# Editing a nanobody against a bacterial DUF306 domain-containing protein

The target was a bacterial DUF306 domain-containing protein.

Target sequence: MKKLLAFGAASVAIFSGCSVANLSVDDLQNKEFTISSYETNGKTFESNTIKTSISFDNKDKRVFGVSGCNRFFGNYKDQGDSIKIEDNLASTKMLCDQESMKFEDNFLRYFNGDFQITSDDNGIILENKKMKVYLK

Starting nanobody: EVQLVESGGGLVQPGRSLTLSCAASGFTVSSYLMGWYRQAPGKQRELVAAIYGGSTNYADSVKGRFTISRDNAKNSIYLQMNSLRPEDTALYYCARVDFDSSGGYTEYWGQGTQVTVSS

A model of the two together, with the target as the first chain:
């Protein structure tokens, strides 16, 4: 039999130079991050010169920021080592250039559900089955 | 001066309906993100429903049961609450959300209206 045997031997902690740490919601709260990039459907979207921000306030469990052109605002739930972003965050409705709108529209479409919170040398990573978001 | 006055709360039995109203003055409701928030005993205040332009948003716990609406002529927003449950018991606030240029936000709150759902 194949894969069970590989688990024990293959988990060779090759962490030389690559570290991924598990974080909690506490590590996100009351800080302002930049959304540097995110991945959906096999595509990567880089913020580059697009203005982005995201914050997680602990007072009323709100997530808010700038997703490219518009401001967004909504609730999150703290689930310990994961964070649940409530569906269909509310946002303003300004129009900007196509690059900013494309970044924003795709981000807001997928940024919902339960995300695992980790970090690497470049920053914080929020990941679920649909999406992987890089914060710094 | 921004003012928000909620009304329509009360004591109701589970399964019944209530409509909350929020009359705004000092600003035009259609120009802002407006929301209904609630705070249950021992819990954090949470956004229940929001409206901005033609878009509405709802917390997962109320989707399909609550409806936010706006009447621009009366400068008011409403929350229609159907199929009420004991866990909907809370102080309900109307709020205006202002986003600032520095990446933050400010909220203007009414005094709230109590909704109590019990048999």
């Amino acid at each position: 039999m194949k894969k069970l045997l590989a688990f024990g031997a293959a988990s060779v902690a090759i962490f030389s130079g690559c570290s991924v740490a598990n974080l909690s919601v506490d590590d996100l709260q009351n800080k302002e991050f930049t959304i540097s990039s995110y991945e959906t459907n096999g595509k990567t979207f880089e913020s580059n010169t697009i203005k982005t921000s995201i914050s997680f306030d602990n007072k009323d469990k709100r997530v808010f920021g700038v997703s490219g052109c518009n401001r967004f605002f909504g609730n999150y739930k703290d689930q310990g080592d994961s964070i649940k972003i409530e569906d269909n965050l509310a946002s303003t409705k300004m129009l900007c250039d196509q690059e900013s709108m494309k970044f924003e529209d795709n981000f807001l479409r997928y940024f919902n559900g339960d995300f695992q919170i980790t970090s690497d040398d470049n920053g914080i990573i929020l990941e679920n089955k649909k999406m992987k978001v890089y914060l710094k | 001066e921004v003012q928000l006055v909620e009304s329509g709360g009360g004591l109701v039995q589970p399964g019944r309906s209530l409509t909350l109203s929020c009359a705004a003055s000092g600003f035009t409701v259609s120009s802002y993100l407006m929301g209904w928030y609630r705070q249950a005993p021992g819990k954090q205040r949470e956004l229940v429903a929001a409206i901005y332009g033609g878009s509405t948003n709802y917390a997962d716990s109320v989707k399909g049961r609550f409806t936010i609406s706006r009447d621009n002529a009366k400068n008011s927003i409403y929350l229609q609450m159907n199929s009420l449950r004991p866990e909907d018991t809370a102080l309900y606030y109307c709020a205006r959300v202002d986003f600032d240029s520095s990446g933050g936000y400010t909220e203007y709150w009414g005094q709230g209206t109590q909704v109590t759902v019990s048999s």

All structures and binding changes here came from computer predictions, and none were measured at the bench.

## 1. Y52R

Y52, in the nanobody's CDR2, rested against target T92 and was changed to arginine. Honestly, the Y52R mutant looked like a big step backward in predicted binding. It could not be placed reliably on the target, so there were no new contacts to read. One plausible cause was the positive charge it put near target K93. The starting sequence remained the working design.

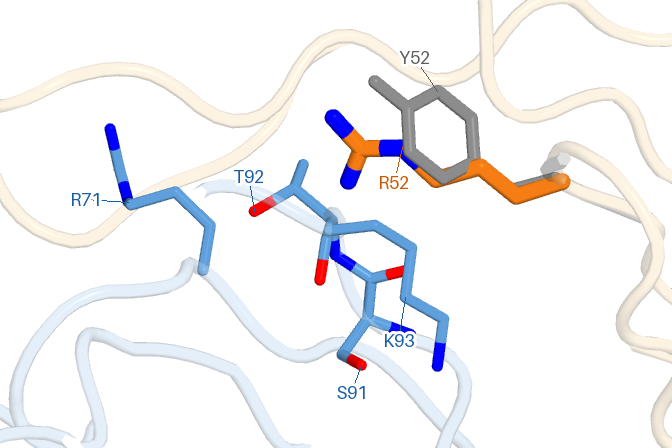
Y52R overlaid on the earlier design's pose near target R71, S91, T92 and K93, with the old side chain gray, the new one orange and target residues blue. Dashes in these pictures mark polar contacts in a single prediction; only those that persist from model to model count as bonds in the text.

## 2. D100G, G103S and T106I

These edits all fell in CDR3. D100 made a backbone hydrogen bond with target R71, G103 grazed target F64 and R71, and T106 had no consistent partner. On the matter of this trio, predicted binding improved, and all three edits entered the working design.

G100 kept the bond with R71, S103 added a hydrogen bond to target E32, and I106 still had no steady contact. Nanobody V97 also settled against target F73. The new serine hydroxyl was an appealing explanation, but no edit was tested alone, so none could take the credit.

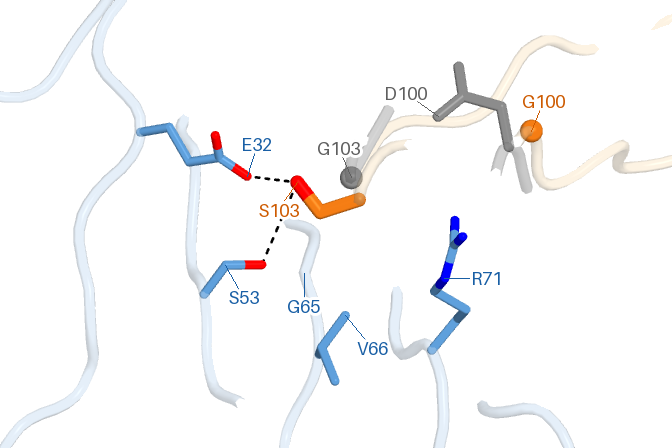
G103S and D100G, with target E32, S53, G65, V66 and R71.

## 3. L33Y, F99H and S103D

L33 in CDR1 leaned on target F73. In CDR3, F99 lay against target R71, F73 and T92, while S103 hydrogen-bonded to target E32. What these edits produced, where the target was concerned, was much weaker predicted binding, and they were dropped.

No dependable complex emerged. Tyrosine may have crowded F73, histidine may have been too polar for that patch, and aspartate could have repelled E32, but the effects could not be separated.

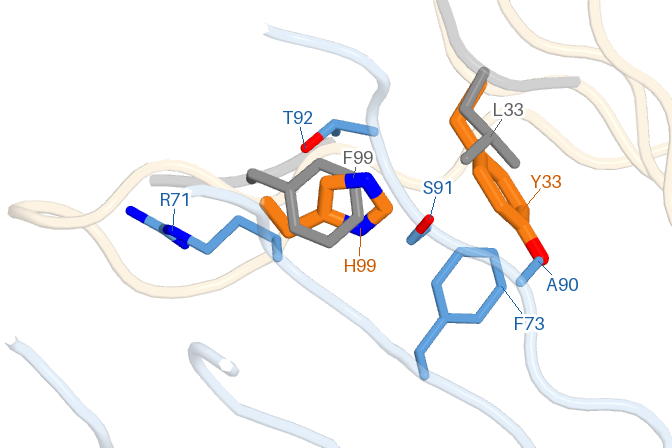
F99H and L33Y overlaid on the earlier pose, beside target R71, F73, A90, S91 and T92.

## 4. S102G

This edit removed the side chain of CDR3 residue S102, which had a backbone hydrogen bond with target R71. The S102G mutant looked, honestly, like a step backward in the prediction, so serine stayed.

G102 retained its own bond, but nanobody G104 lost its backbone bond with R71. Glycine allows many more backbone conformations, and the extra freedom probably loosened this stretch of the loop.

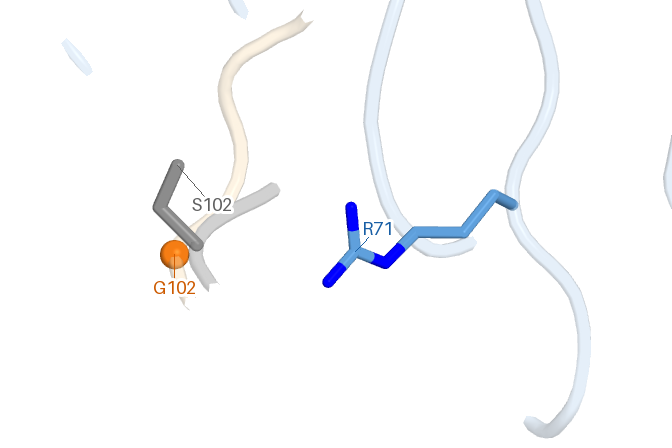
S102G, with target R71.

## 5. Y52D

The CDR2 tyrosine that sat against target T92 was changed to aspartate. On the matter of Y52D, computed binding improved, and the edit joined the working design.

D52 only brushed target T92 and K93, so closer packing did not explain the gain. Electrostatics seemed more likely, since a carboxylate can attract a lysine without pressing against it. That reading also fit the order of the single substitutions here: negative aspartate ahead of neutral tyrosine, with positive arginine far behind.

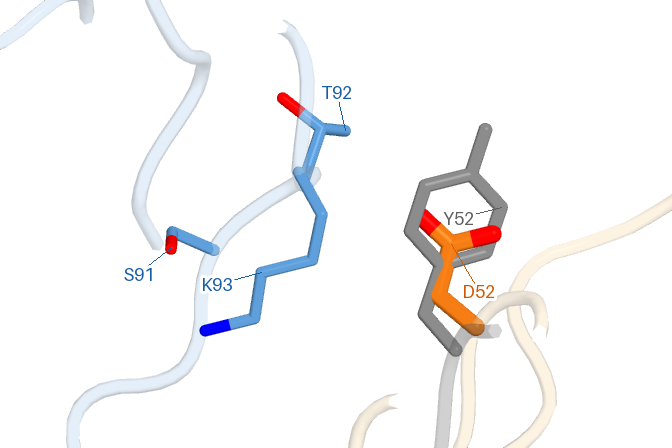
Y52D, with target S91, T92 and K93.

## 6. F99Q

Glutamine replaced F99, the CDR3 ring that contacted target R71, F73 and T92. What F99Q produced was far weaker predicted binding, and phenylalanine was retained.

The mutant had no trustworthy binding orientation. A phenyl ring offers a broad nonpolar face to both aromatic and arginine side chains, and a flexible, polar glutamine presumably could not stand in for it.

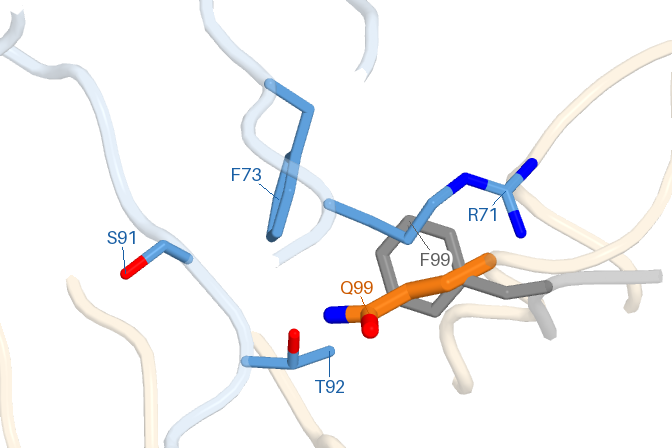
F99Q overlaid on the earlier pose, among target R71, F73, S91 and T92.

## 7. S102T

S102 in CDR3, with its backbone bond to target R71, was changed to threonine. Honestly, the S102T mutant looked like a wash in the prediction, and the working design kept serine.

T102 made the same backbone bond. Taken with the glycine result, this suggested that a small side chain here helped shape the loop, and that an added methyl group made little difference.

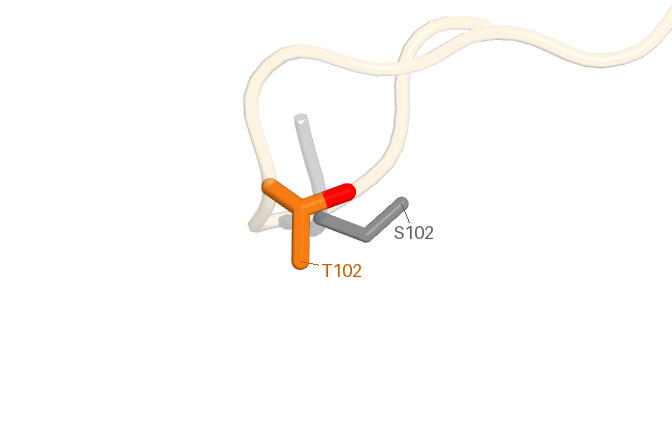
S102T, with no target residue close enough to be drawn.

## 8. S55T, Y58N and E107K

In CDR2, S55 rested on target K93 and Y58 skimmed target D87 and N88. In CDR3, E107 formed salt bridges with target K59 and R62. As for this combination, modelled binding suffered badly, and none of it was kept.

The mutant's position on the target was uncertain. The charge reversal was the obvious suspect, because it put a lysine opposite basic residues, although the CDR2 edits could also have contributed.

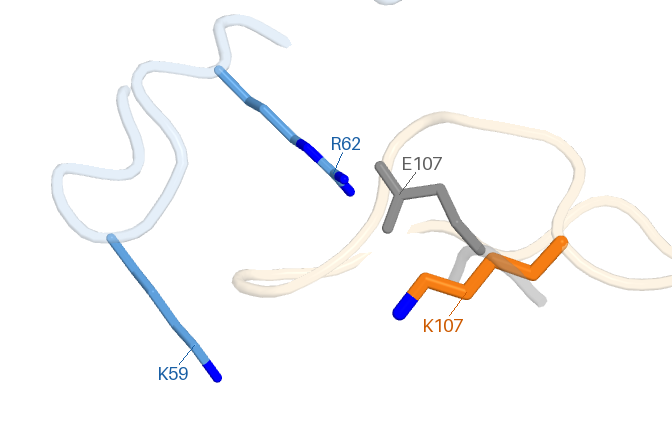
E107K, with target K59 and R62.

## 9. A50G, D52R and A59S

All three sites were in CDR2. A50 lightly touched target A90, D52 sat at the edge of target T92 and K93, and A59 contacted target N88. What the set produced was a steep fall in predicted binding, leaving the working design unchanged.

No reliable arrangement was found. Arginine at 52 had already done poorly alone, so repulsion from K93 might have been enough, and little could be learned about the two alanines.

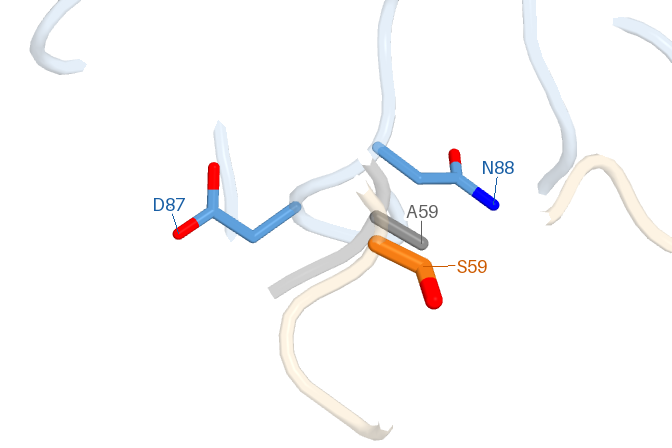
A59S, with target D87 and N88.

## 10. D52Y, G104D and E107I

This mutant restored the CDR2 tyrosine near target T92 and K93. It also changed G104, which had a backbone bond with target R71, and E107, the partner of target K59 and R62, both in CDR3. Frankly, it looked like a major step backward in the prediction and was set aside.

Its contacts could not be assigned with confidence. It undid a favorable edit, removed the charge behind the salt bridges and added a side chain where there had been none, and any of these might have hurt.

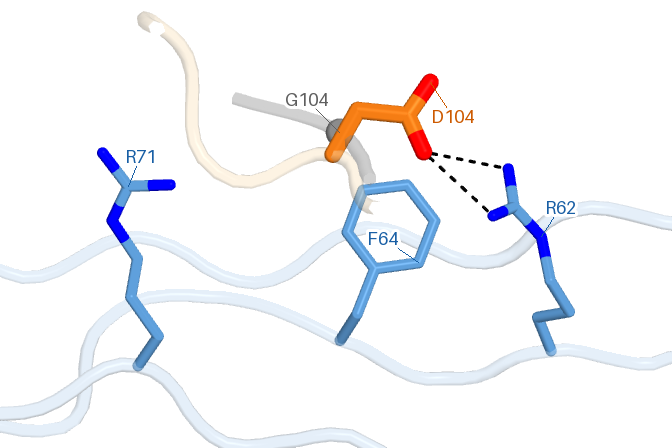
G104D, with target R62, F64 and R71.

## 11. Y105D

Aspartate replaced CDR3 residue Y105, which nestled against target R62, F64 and F73 and made a backbone hydrogen bond with R62. On the matter of Y105D, predicted binding suffered heavily, so tyrosine stayed.

The prediction settled on no clear complex. An acid next to R62 might have sounded attractive, but the site also held two phenylalanines. Covering them with a ring was probably worth much more than adding a complementary charge.

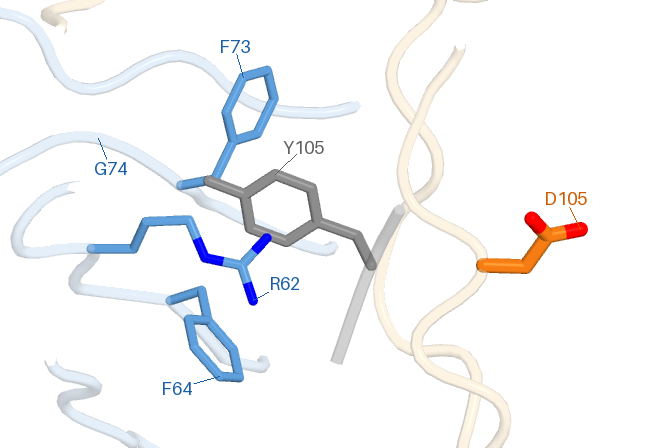
Y105D overlaid on the earlier pose, with target R62, F64, F73 and G74.

## 12. N57L

N57 in CDR2 lay against target A90 and hydrogen-bonded to target K93. It was changed to leucine, which is similar in shape but nonpolar. What N57L produced, where the target was concerned, was much weaker computed binding, and it was not adopted.

L57 touched target N88, L89 and A90, but the bond to K93 was gone. Elsewhere, nanobody L47 lost contact with target F73, and nanobody A59 with target N88. The leucine apparently gained local packing at the cost of a polar anchor and the fit of its neighbors.

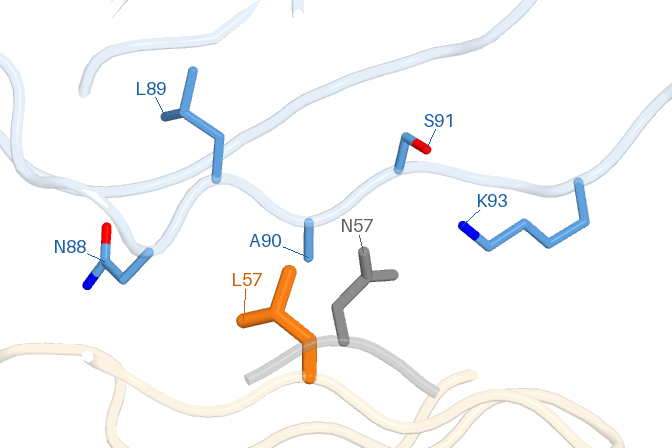
N57L, with target N88, L89, A90, S91 and K93.

## 13. G104V

G104, whose contact was a backbone hydrogen bond with target R71, was changed to valine. Honestly, this CDR3 mutant looked like a large step backward in modelled binding, and glycine remained.

There was no credible bound structure to inspect. Glycine fits tight spaces and adopts backbone angles that a branched residue resists, so valine may have collided with the target or distorted the loop.

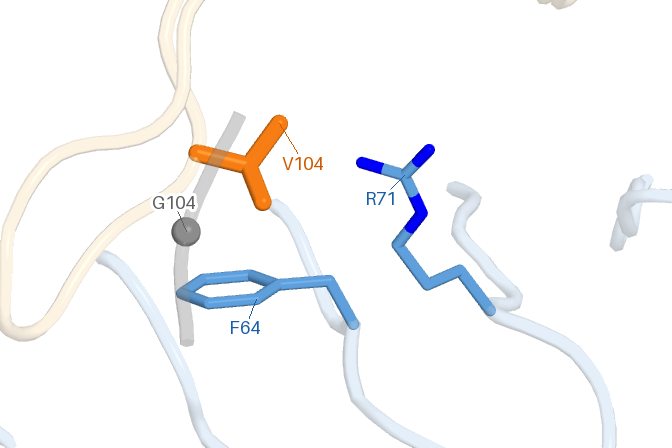
G104V, with target F64 and R71.

## 14. A59V, Y105F and E107M

A59 in CDR2 contacted target N88. In CDR3, Y105 lay across target R62, F64 and F73, and E107 paired with target K59 and R62. When it came to these edits, predicted binding suffered severely, and all were discarded.

The mutant's placement was unresolved. Phenylalanine preserved the ring at 105, whereas methionine could not form salt bridges, so I suspected E107M most. Whether the tyrosine hydroxyl or the small size of A59 mattered stayed open.

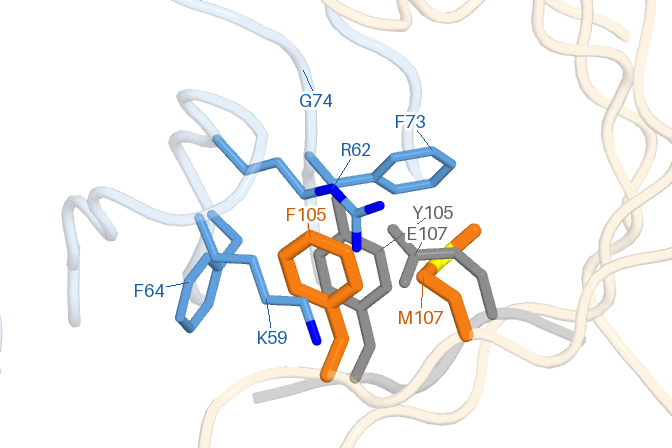
Y105F and E107M, with target K59, R62, F64, F73 and G74.

## 15. E107S

Here the only edit was serine in place of the CDR3 glutamate that bridged target K59 and R62. What E107S produced was far weaker predicted binding, so the working design kept glutamate.

S107 had no stable contact with the target. The loop's bonding also shifted, with nanobody S101 gaining a backbone bond to target R71 and G104 losing its own. The salt bridges thus seemed to supply attraction and help hold CDR3 in position, which fit the earlier mutants that lacked this glutamate.

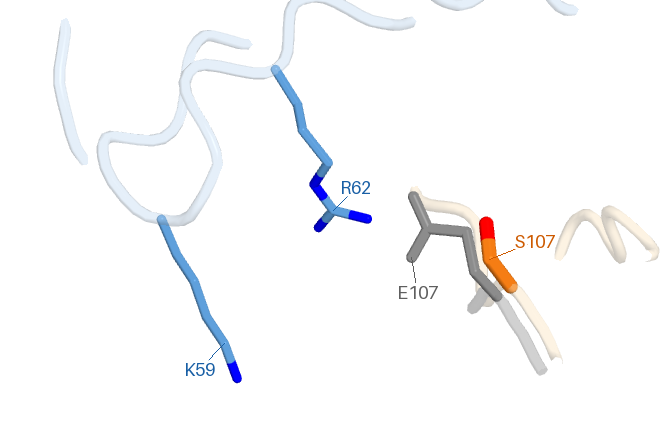
E107S, with target K59 and R62.

## 16. F99W, S103D and E107D

Within CDR3, F99 touched target R71, F73 and T92, S103 bonded with target E32 and R71, and E107 paired with target K59 and R62. In all honesty, this mutant looked like a long step backward in the prediction, and it was not carried forward.

No convincing binding geometry came out. Tryptophan may have been too large, D103 may have repelled E32, and D107 may have been too short to reach its partners. The individual effects remained unknown.

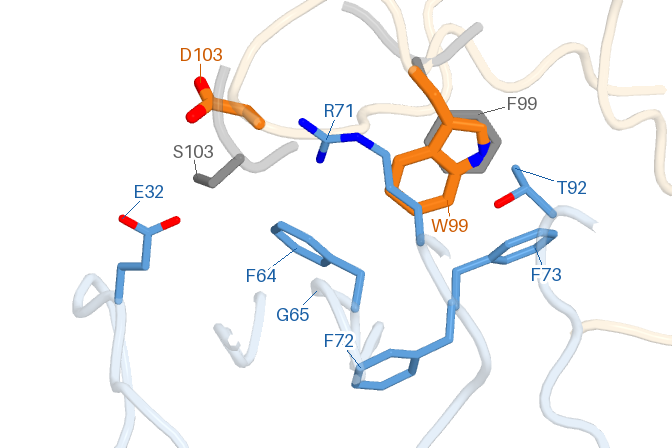
F99W and S103D, with target residues including E32, F64, R71, F73 and T92.

## 17. L33K, S55R and G104R

L33 in CDR1 contacted target F73, S55 in CDR2 contacted target K93, and G104 in CDR3 had its backbone bond with target R71. On the matter of these three edits, computed binding suffered greatly, and the working design stood.

The complex was too uncertain to interpret. Each edit added positive charge opposite a surface already rich in lysine and arginine, which made repulsion plausible. Losing glycine at 104 could also have been enough.

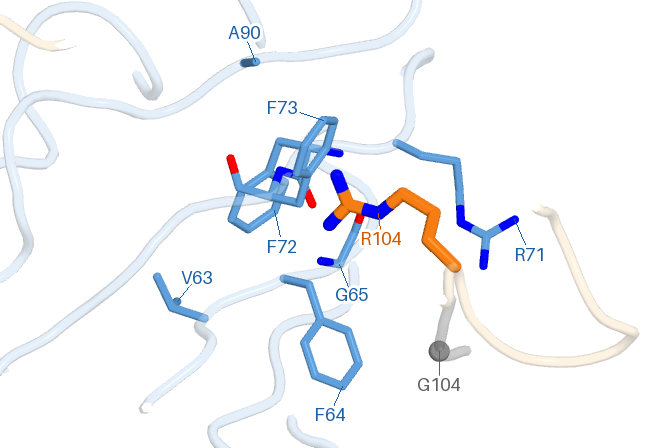
G104R overlaid on the earlier pose, with target residues including F64, G65, R71 and F73.

## 18. D52L, S102K and G104E

D52 in CDR2 made glancing contact with target T92 and K93, while S102 and G104 in CDR3 had backbone bonds with target R71. What this combination produced was much weaker expected binding, and it was left out.

The mutant could not be positioned with any certainty. Likely liabilities included the loss of the acid near K93, a new lysine in the loop that met R71, and a bulky replacement for G104.

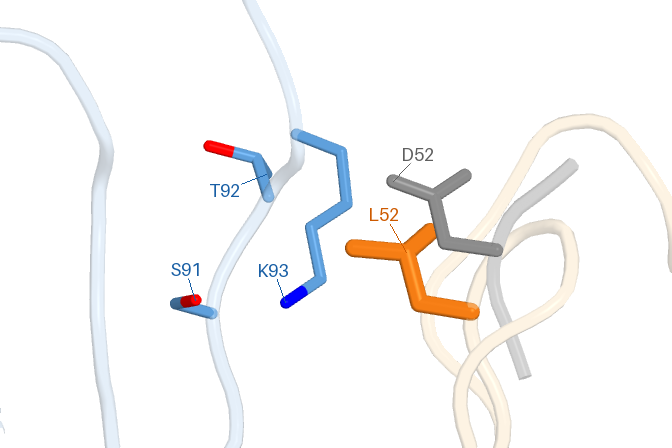
D52L, with target S91, T92 and K93.

## The best design and what the target wants

The best design was the mutant from the fifth trial, carrying Y52D together with D100G, G103S and T106I. Its predicted binding was far better than that of the starting nanobody, and its interface was modelled with confidence.

Final sequence: EVQLVESGGGLVQPGRSLTLSCAASGFTVSSYLMGWYRQAPGKQRELVAAIDGGSTNYADSVKGRFTISRDNAKNSIYLQMNSLRPEDTALYYCARVDFGSSSGYIEYWGQGTQVTVSS

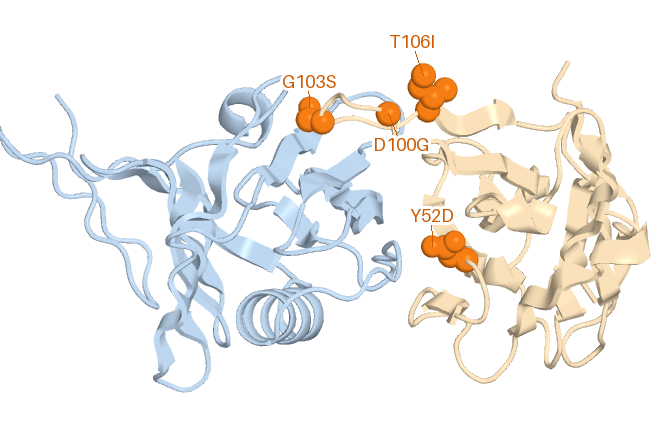
The whole final complex, with the target pale blue, the nanobody pale orange and the side chains that differ from the start as orange spheres.

The predictions favored a nonpolar center around target F73, covered by nanobody F99 and Y105 with support from L33, L47 and V97. Polar replacements for either ring were very costly. Beside that center, they favored a CDR3 able to make backbone bonds with target R71, with glycine at 104 and serine or threonine at 102. Nanobody S103 reached target E32, though its benefit was never isolated.

Around the edge, the predictions favored acidic or polar partners for the target's basic residues: glutamate at 107 for K59 and R62, and aspartate at 52 and asparagine at 57 near K93. They argued against arginine at 52, leucine at 57, glycine at 102, added bulk at 104 and giving up the glutamate at 107. Negative charge was favored only in particular places, and at 105 it was no substitute for an aromatic ring.